A nanobody against a phage coil-containing protein

The target is a coil-containing protein from an unclassified member of the Caudoviricetes, the tailed phages, and the sequence may be a single domain of it. Its site consists mostly of strands, where aromatic and other nonpolar side chains lie among acidic ones.

Target sequence: MKIIEGRIVKPVPLEELKGGDVFLFENDYYMKTIGFVKDVGHLGVVNLETGDRFEMLRSEQVVPVEAELHIK

Starting nanobody: QVQLVESGGGSVQAGGSLRLSCAASGNTDSIEVMGWFRQAPGKEREGVAALYTGSGRTYYADSVKGRFTVSLDNAKNTVYLQMNSLKPEDTALYYCAAAPLPILGFIRRPETADYWGQGTQVTVSA

Predicted complex (target, then binder):
Amino acid sequence: MKIIEGRIVKPVPLEELKGGDVFLFENDYYMKTIGFVKDVGHLGVVNLETGDRFEMLRSEQVVPVEAELHIK
Amino acid sequence: QVQLVESGGGSVQAGGSLRLSCAASGNTDSIEVMGWFRQAPGKEREGVAALYTGSGRTYYADSVKGRFTVSLDNAKNTVYLQMNSLKPEDTALYYCAAAPLPILGFIRRPETADYWGQGTQVTVSA
Repeated sequence: MKIIEGRIVKPVPLEELKGGDVFLFENDYYMKTIGFVKDVGHLGVVNLETGDRFEMLRSEQVVPVEAELHIK
Repeated sequence: QVQLVESGGGSVQAGGSLRLSCAASGNTDSIEVMGWFRQAPGKEREGVAALYTGSGRTYYADSVKGRFTVSLDNAKNTVYLQMNSLKPEDTALYYCAAAPLPILGFIRRPETADYWGQGTQVTVSA
């Protein structure tokens, strides 16, 4: 159970998110990407702090978060 | 197919240094992550360090951070593990591993590695 911005949120499979959706996984924030992945059982993600691109199982449980990008 | 061959293991006193090498051969252009795992007698295999070949980024287990450095020589398709300030608890059989996917959290997910070396022994005496 995690508290995000004062809320308890239920994890969902990564495949339920849309491309561009932001989620919390293992204490880091990621964005789901759209595009080619090498393994059909995986989906692409990017770490929003570092820019690192990874693949995760489509069934992986992630915590969706509402996020805003603020351009200075 | 990818073959991985480790070398550089040996015995050293605590506080010493060793450099392990892992030479990759075969379809090496397909490798997206390479890393090091270790297993001490009576313990589970644990991840040590990984390097993602696309970005060059490295990740380390907390127990080795600041003491170990992973690096890649692309020209030789060889990944290195520089181990400094060695402790008796670093004693283990060290394995090189690789995958053709940039698996999130590779050092915590040994089951995601497609290729494994045979291991090289590191022994650190007090």

Numbering runs sequentially along each chain, not by an antibody scheme. All structures and changes in binding described here are computed, and none is measured.

At the start, the binder's CDR3 residues P102 and L104 form backbone-to-backbone hydrogen bonds with target E55. Binder L104 lies against target F25, Y30, F54 and M56, and binder Y52 and P102 also touch F54. Binder R57 and R108 form salt bridges with target D52 and E26, respectively. Each step makes substitutions in the reference, the best design so far, and is compared with it.

The first step combines E32Y, R57K, P100H and R109K, and probably gives a worse binder. Of the replaced residues, only R57 has substantial contacts, with target T50 and D52. Lysine keeps its charge, but the variant has no reliable pose to show what changes.

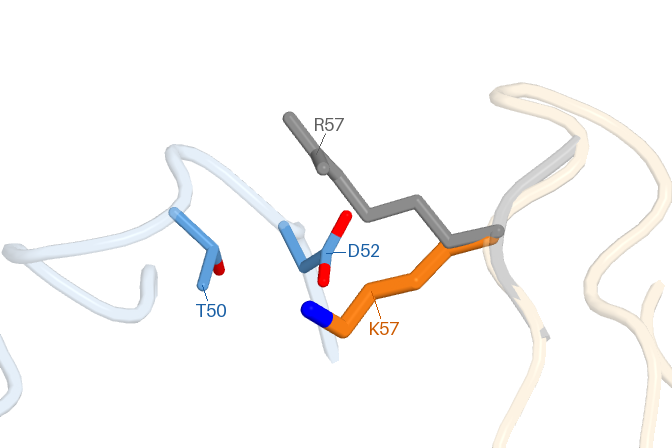
R57K laid onto the earlier pose near target T50 and D52, with the old side chain gray, the new one orange and target residues blue. In every panel, a dashed line is a polar contact in that particular model; only those that persist from model to model count as bonds in the text.

The E32Q, Y52S, S55N and R57Y variant is predicted to bind more weakly than the reference. It removes both the ring that meets target F54 and the charge that pairs with target D52. Either loss could matter, but its placement is uncertain.

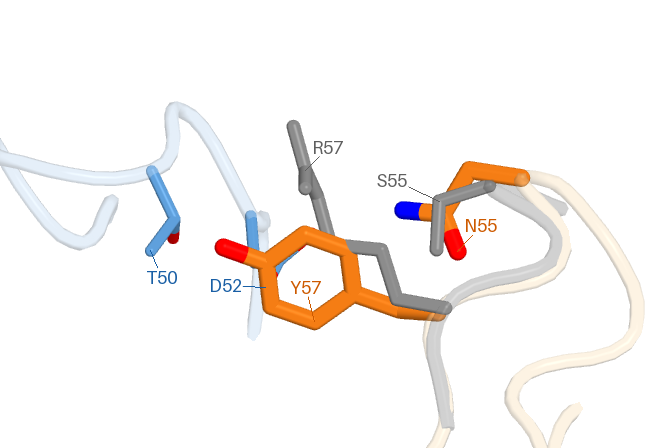
R57Y and S55N laid onto the earlier pose, with target T50 and D52.

With S55A, R57W, Y59F and P102S, engagement with the target likely fades. The arginine paired with target D52 is again gone, as is the proline against F54 and E55. No dependable complex emerges to separate these effects.

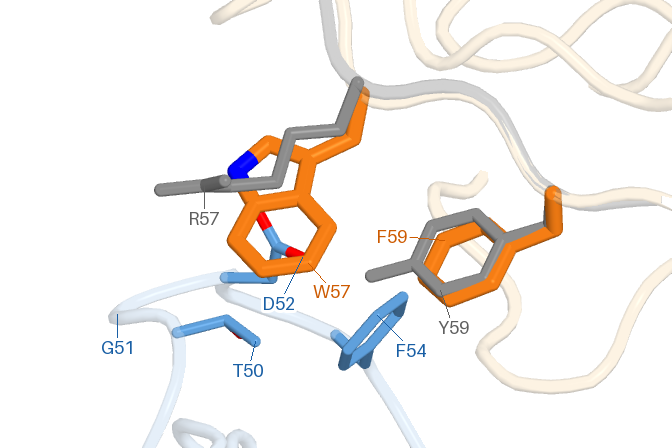
R57W and Y59F laid onto the earlier pose, with target T50, D52 and F54.

Y59R alone is predicted to be about equivalent to the reference. Where tyrosine only grazes target D52 and F54, arginine forms salt bridges with target E26 and D28 and a hydrogen bond with Y30. The cost of stripping water from these charges may offset their attraction. The substitution is not kept.

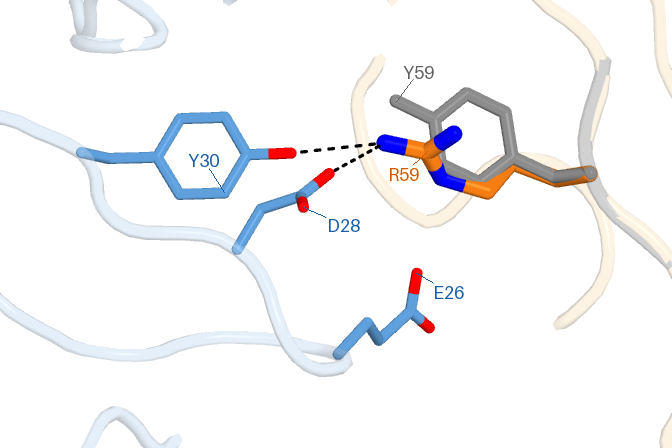
Y59R, with the old binder laid onto the new pose, beside target E26, D28 and Y30.

If the binder takes R57Y, L101R, I103G and L104Q, its complex is expected to form less readily. A polar glutamine plausibly suits the target's nonpolar patch around F25 and M56 less well than leucine, although the pose is too uncertain to confirm this.

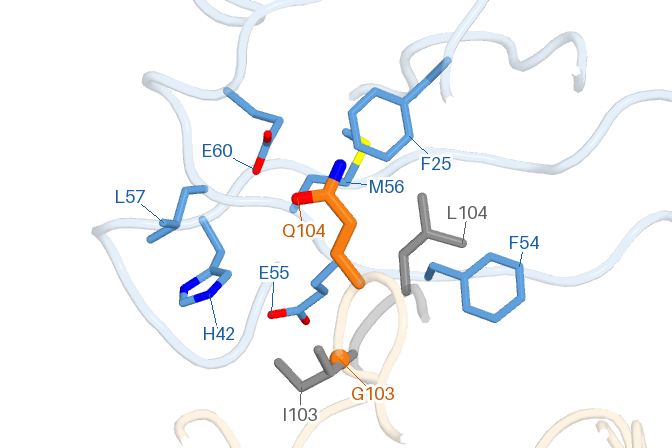
L104Q and I103G laid onto the earlier pose, with target F25, H42, F54, E55 and M56.

P102W probably makes a worse binder. Proline fits against target F54 and E55 where the two backbones meet, and tryptophan may be too bulky there. The variant cannot be placed with confidence, so the starting design remains the reference.

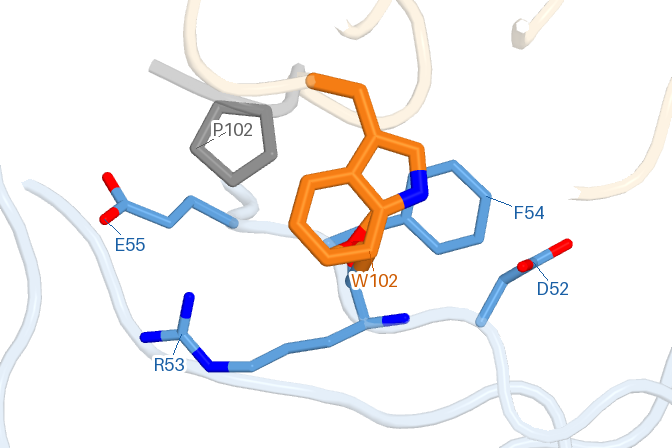
P102W beside target D52, R53, F54 and E55.

The P100T variant is predicted to be a stronger binder. Proline scarcely reaches target K38, whereas threonine makes a backbone hydrogen bond with it, and binder L101 gains contact with target H42. Removing the proline ring may let the loop settle more favorably. This variant becomes the reference.

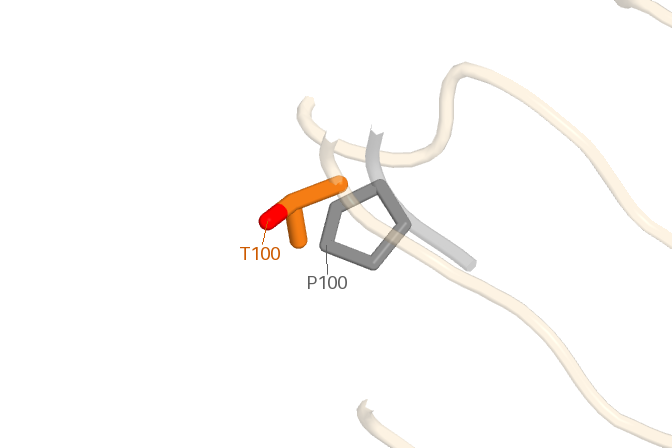
P100T, with no target residue close enough to be drawn.

With R57E and L101P, engagement likely remains steady. Glutamate replaces the salt bridge to target D52 with a like charge nearby, and proline keeps contact with target H42 and E55 but loses K38 and D39. A new salt bridge between binder R109 and target E60 may compensate. Neither substitution is kept, but the original pairing with D52 appears dispensable.

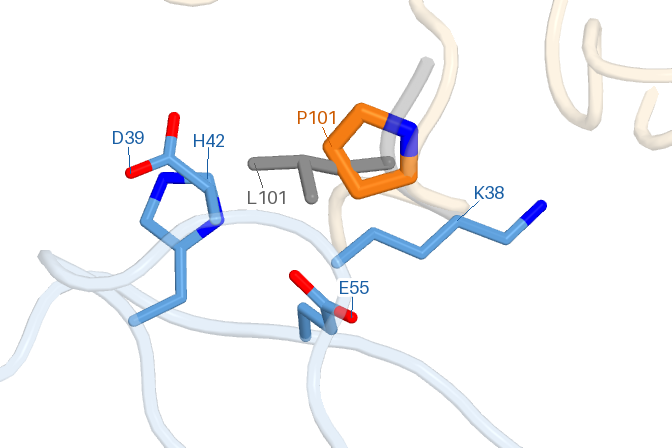
L101P beside target K38, D39, H42 and E55.

S30G, Y52L, Y59R and L101F together are predicted to be far worse than the reference. They replace the tyrosines against target F54 and put a larger side chain beside K38 and H42. With no credible pose, the cause is unresolved.

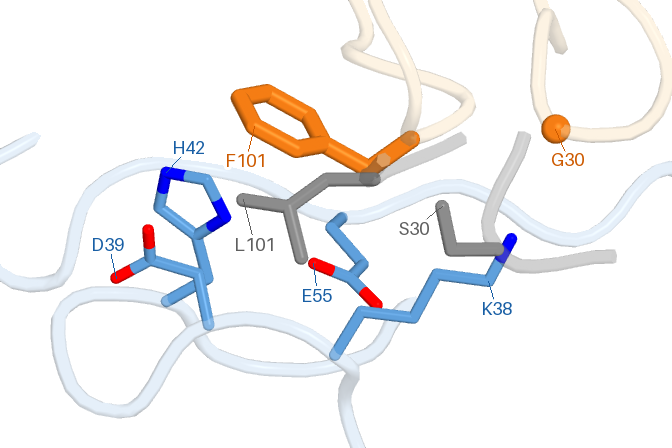
L101F and S30G, with target K38, D39, H42 and E55.

If the binder takes Y59R and P102K, the complex is expected to form more readily. R59 trades tyrosine's contacts with target D52 and F54 for salt bridges with E26 and D28. K102 retains proline's contact with F54 and backbone bond to E55, and adds a salt bridge with D52 and a hydrogen bond to the backbone of target R53. Binder R57 moves from target D52 to D28, and binder R108 pairs with target E60. The earlier neutral result for Y59R points toward lysine as the source of the gain, but P102K is not tested alone. Both are carried forward.

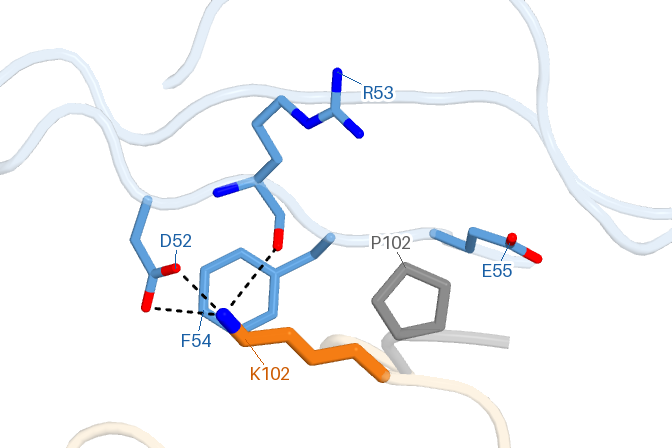
P102K beside target D52, R53, F54 and E55.

Y52R, I103F, L104W and G105N probably give a much worse binder. Three consecutive CDR3 residues grow, which may crowd the loop against the target's strand, and the tyrosine on target F54 is lost. No trustworthy pose distinguishes these possibilities.

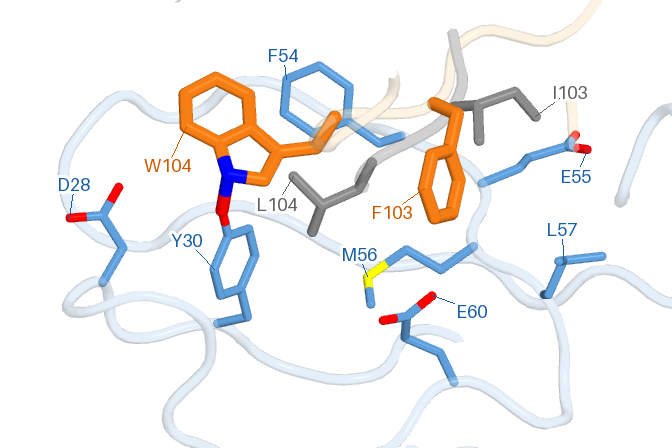
L104W and I103F, with target Y30, F54, E55 and M56.

The Y52A, S55L, R59M and L101M variant is predicted to bind far more weakly. Methionine at binder position 59 cannot form salt bridges with target E26 and D28, and alanine offers F54 little surface. These are inferences from the reference, since the variant's position is undetermined.

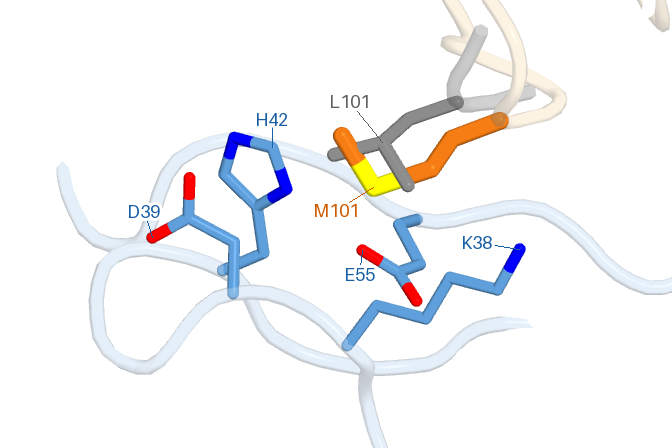
L101M beside target K38, D39, H42 and E55.

With S55K, R57Y, I103K and L104W, engagement likely falls sharply. The binder loses R57's salt bridge with target D28 and the leucine in the nonpolar patch, and finds no convincing pose. Added lysines do not appear sufficient, even against an acidic site.

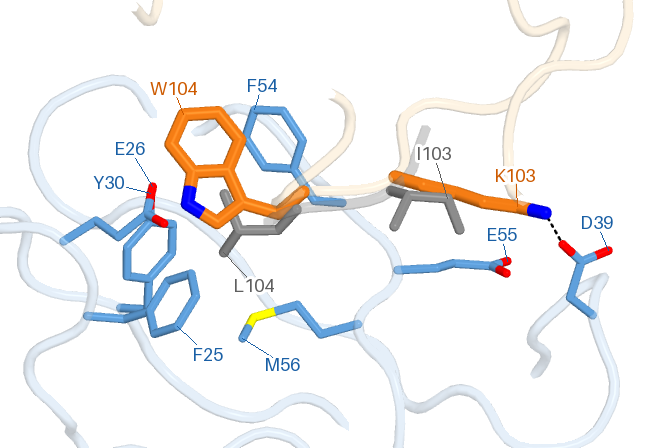
L104W and I103K, with target F25, Y30, F54, E55 and M56.

S55H, R57L, L101V and T112Y together are predicted to improve on the reference. Serine only brushes target D52, whereas histidine rests against T50 and D52 and makes a backbone hydrogen bond with the latter. Binder L57 exchanges a salt bridge with target D28 for nonpolar contact with F54. V101 keeps target K38 and adds E55, while Y112 remains peripheral. Binder I103 also closes against target H42. A closer fit is the likely reason, though no single substitution can be credited. All four are carried forward.

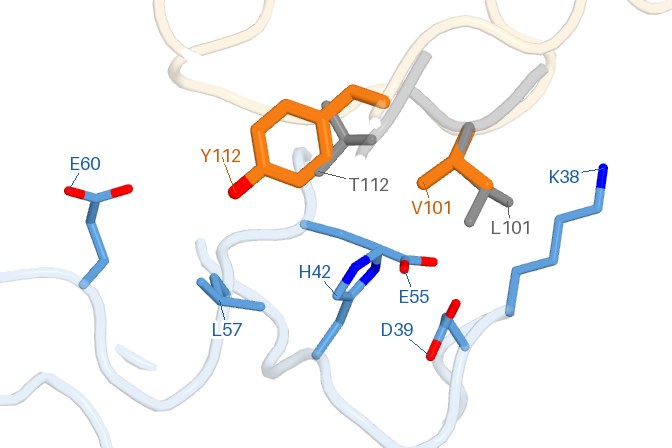
L101V and T112Y, with target K38, H42, E55, L57 and E60.

If the binder takes I103P, the complex is expected to form less readily. Isoleucine lies against target H42, E55 and M56, whereas proline only skims F54 and E55. Binder H55 also loses contact with target T50 and its hydrogen bond with D52. Lost packing and a constrained backbone probably outweigh the contacts gained elsewhere.

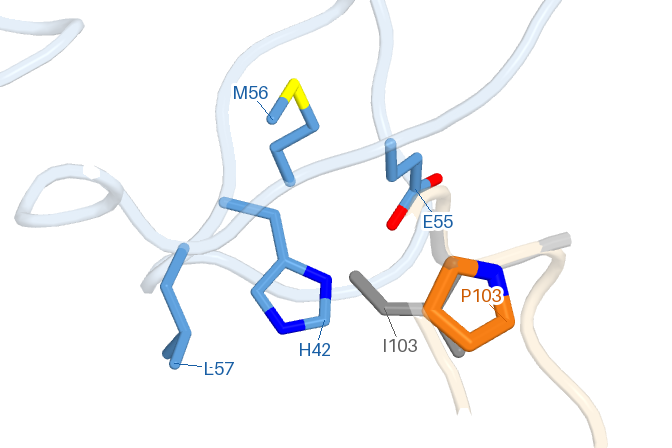
I103P beside target H42, E55, M56 and L57.

Y52S, G54V, R108Q and R109I probably make a much worse binder. They remove the tyrosine against target F54 and the charge paired with target E60. The variant has no well-defined pose, and neither loss is isolated.

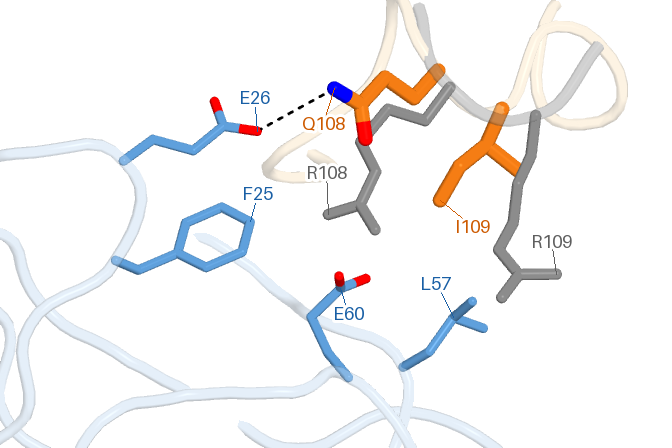
R108Q and R109I, with target F25, E26, L57 and E60.

The L104W variant is predicted to be a far weaker binder. Tryptophan keeps the backbone bond to target E55 and contacts with F25, F54 and M56, but exchanges Y30 for E26. Binder R59 loses its salt bridge with target D28, and binder H55 its hydrogen bond with D52. The larger ring seems to unsettle the wider interface, despite a new salt bridge between binder D114 and target K38.

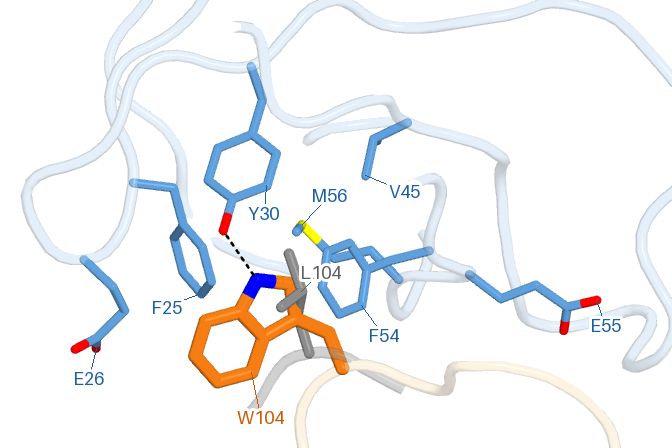
L104W among target F25, E26, Y30, F54 and M56.

With G54L, R59K, K102R and L104G, engagement likely drops steeply. The exchanged basic residues keep their salt bridges, although K59 lacks arginine's hydrogen bond to target Y30, and binder L54 makes no stable contact. G104 retains the backbone bond to target E55 but loses all of leucine's nonpolar contacts, and binder H55's hold loosens. The vacated patch is a plausible cause, though not an isolated one.

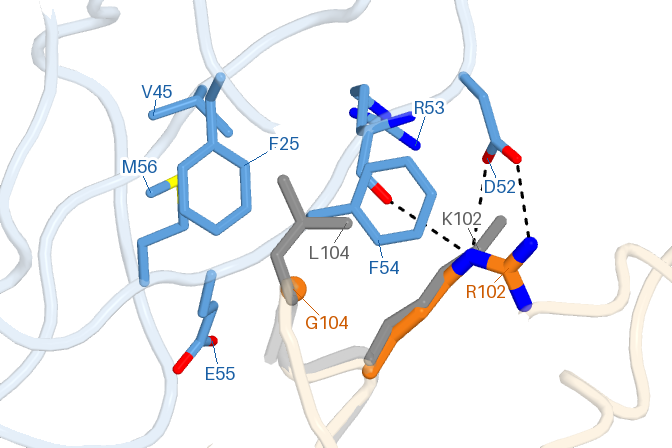
L104G and K102R, with target F25, D52, F54, E55 and M56.

The best design overall carries S55H, R57L, Y59R, P100T, L101V, P102K and T112Y. It is predicted to bind far better than the starting nanobody, and its interface is modelled with confidence.

Final nanobody: QVQLVESGGGSVQAGGSLRLSCAASGNTDSIEVMGWFRQAPGKEREGVAALYTGHGLTRYADSVKGRFTVSLDNAKNTVYLQMNSLKPEDTALYYCAAATVKILGFIRRPEYADYWGQGTQVTVSA

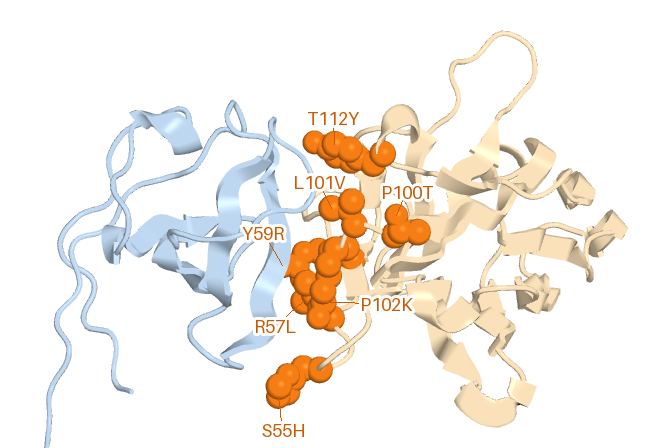
The whole final complex, with the target pale blue, the binder pale orange and side chains that differ from the start as orange spheres.

Against this target, the predictions favor a CDR3 whose positions 102 and 104 pair with the backbone of target E55. Position 104 is best served by leucine, against target F25, Y30, F54 and M56, and position 103 by isoleucine, against H42, E55 and M56. Lysine at 102 can lie along F54 while its charge reaches D52. Threonine is preferred to proline at 100, beside target K38, and valine is accommodated at 101.

Around this core, the favored design covers target F54 with Y52 and L57, sets H55 against T50 and D52, and directs R59 toward E26 and D28 and R108 toward E60. These choices are supported only in combination, and extra salt bridges alone need not improve predicted binding. The clearest things to avoid are tryptophan at 102 or 104 and proline at 103. Shrinking residue 104, making it polar or replacing Y52 also looks unfavorable, although those changes are only tried alongside others.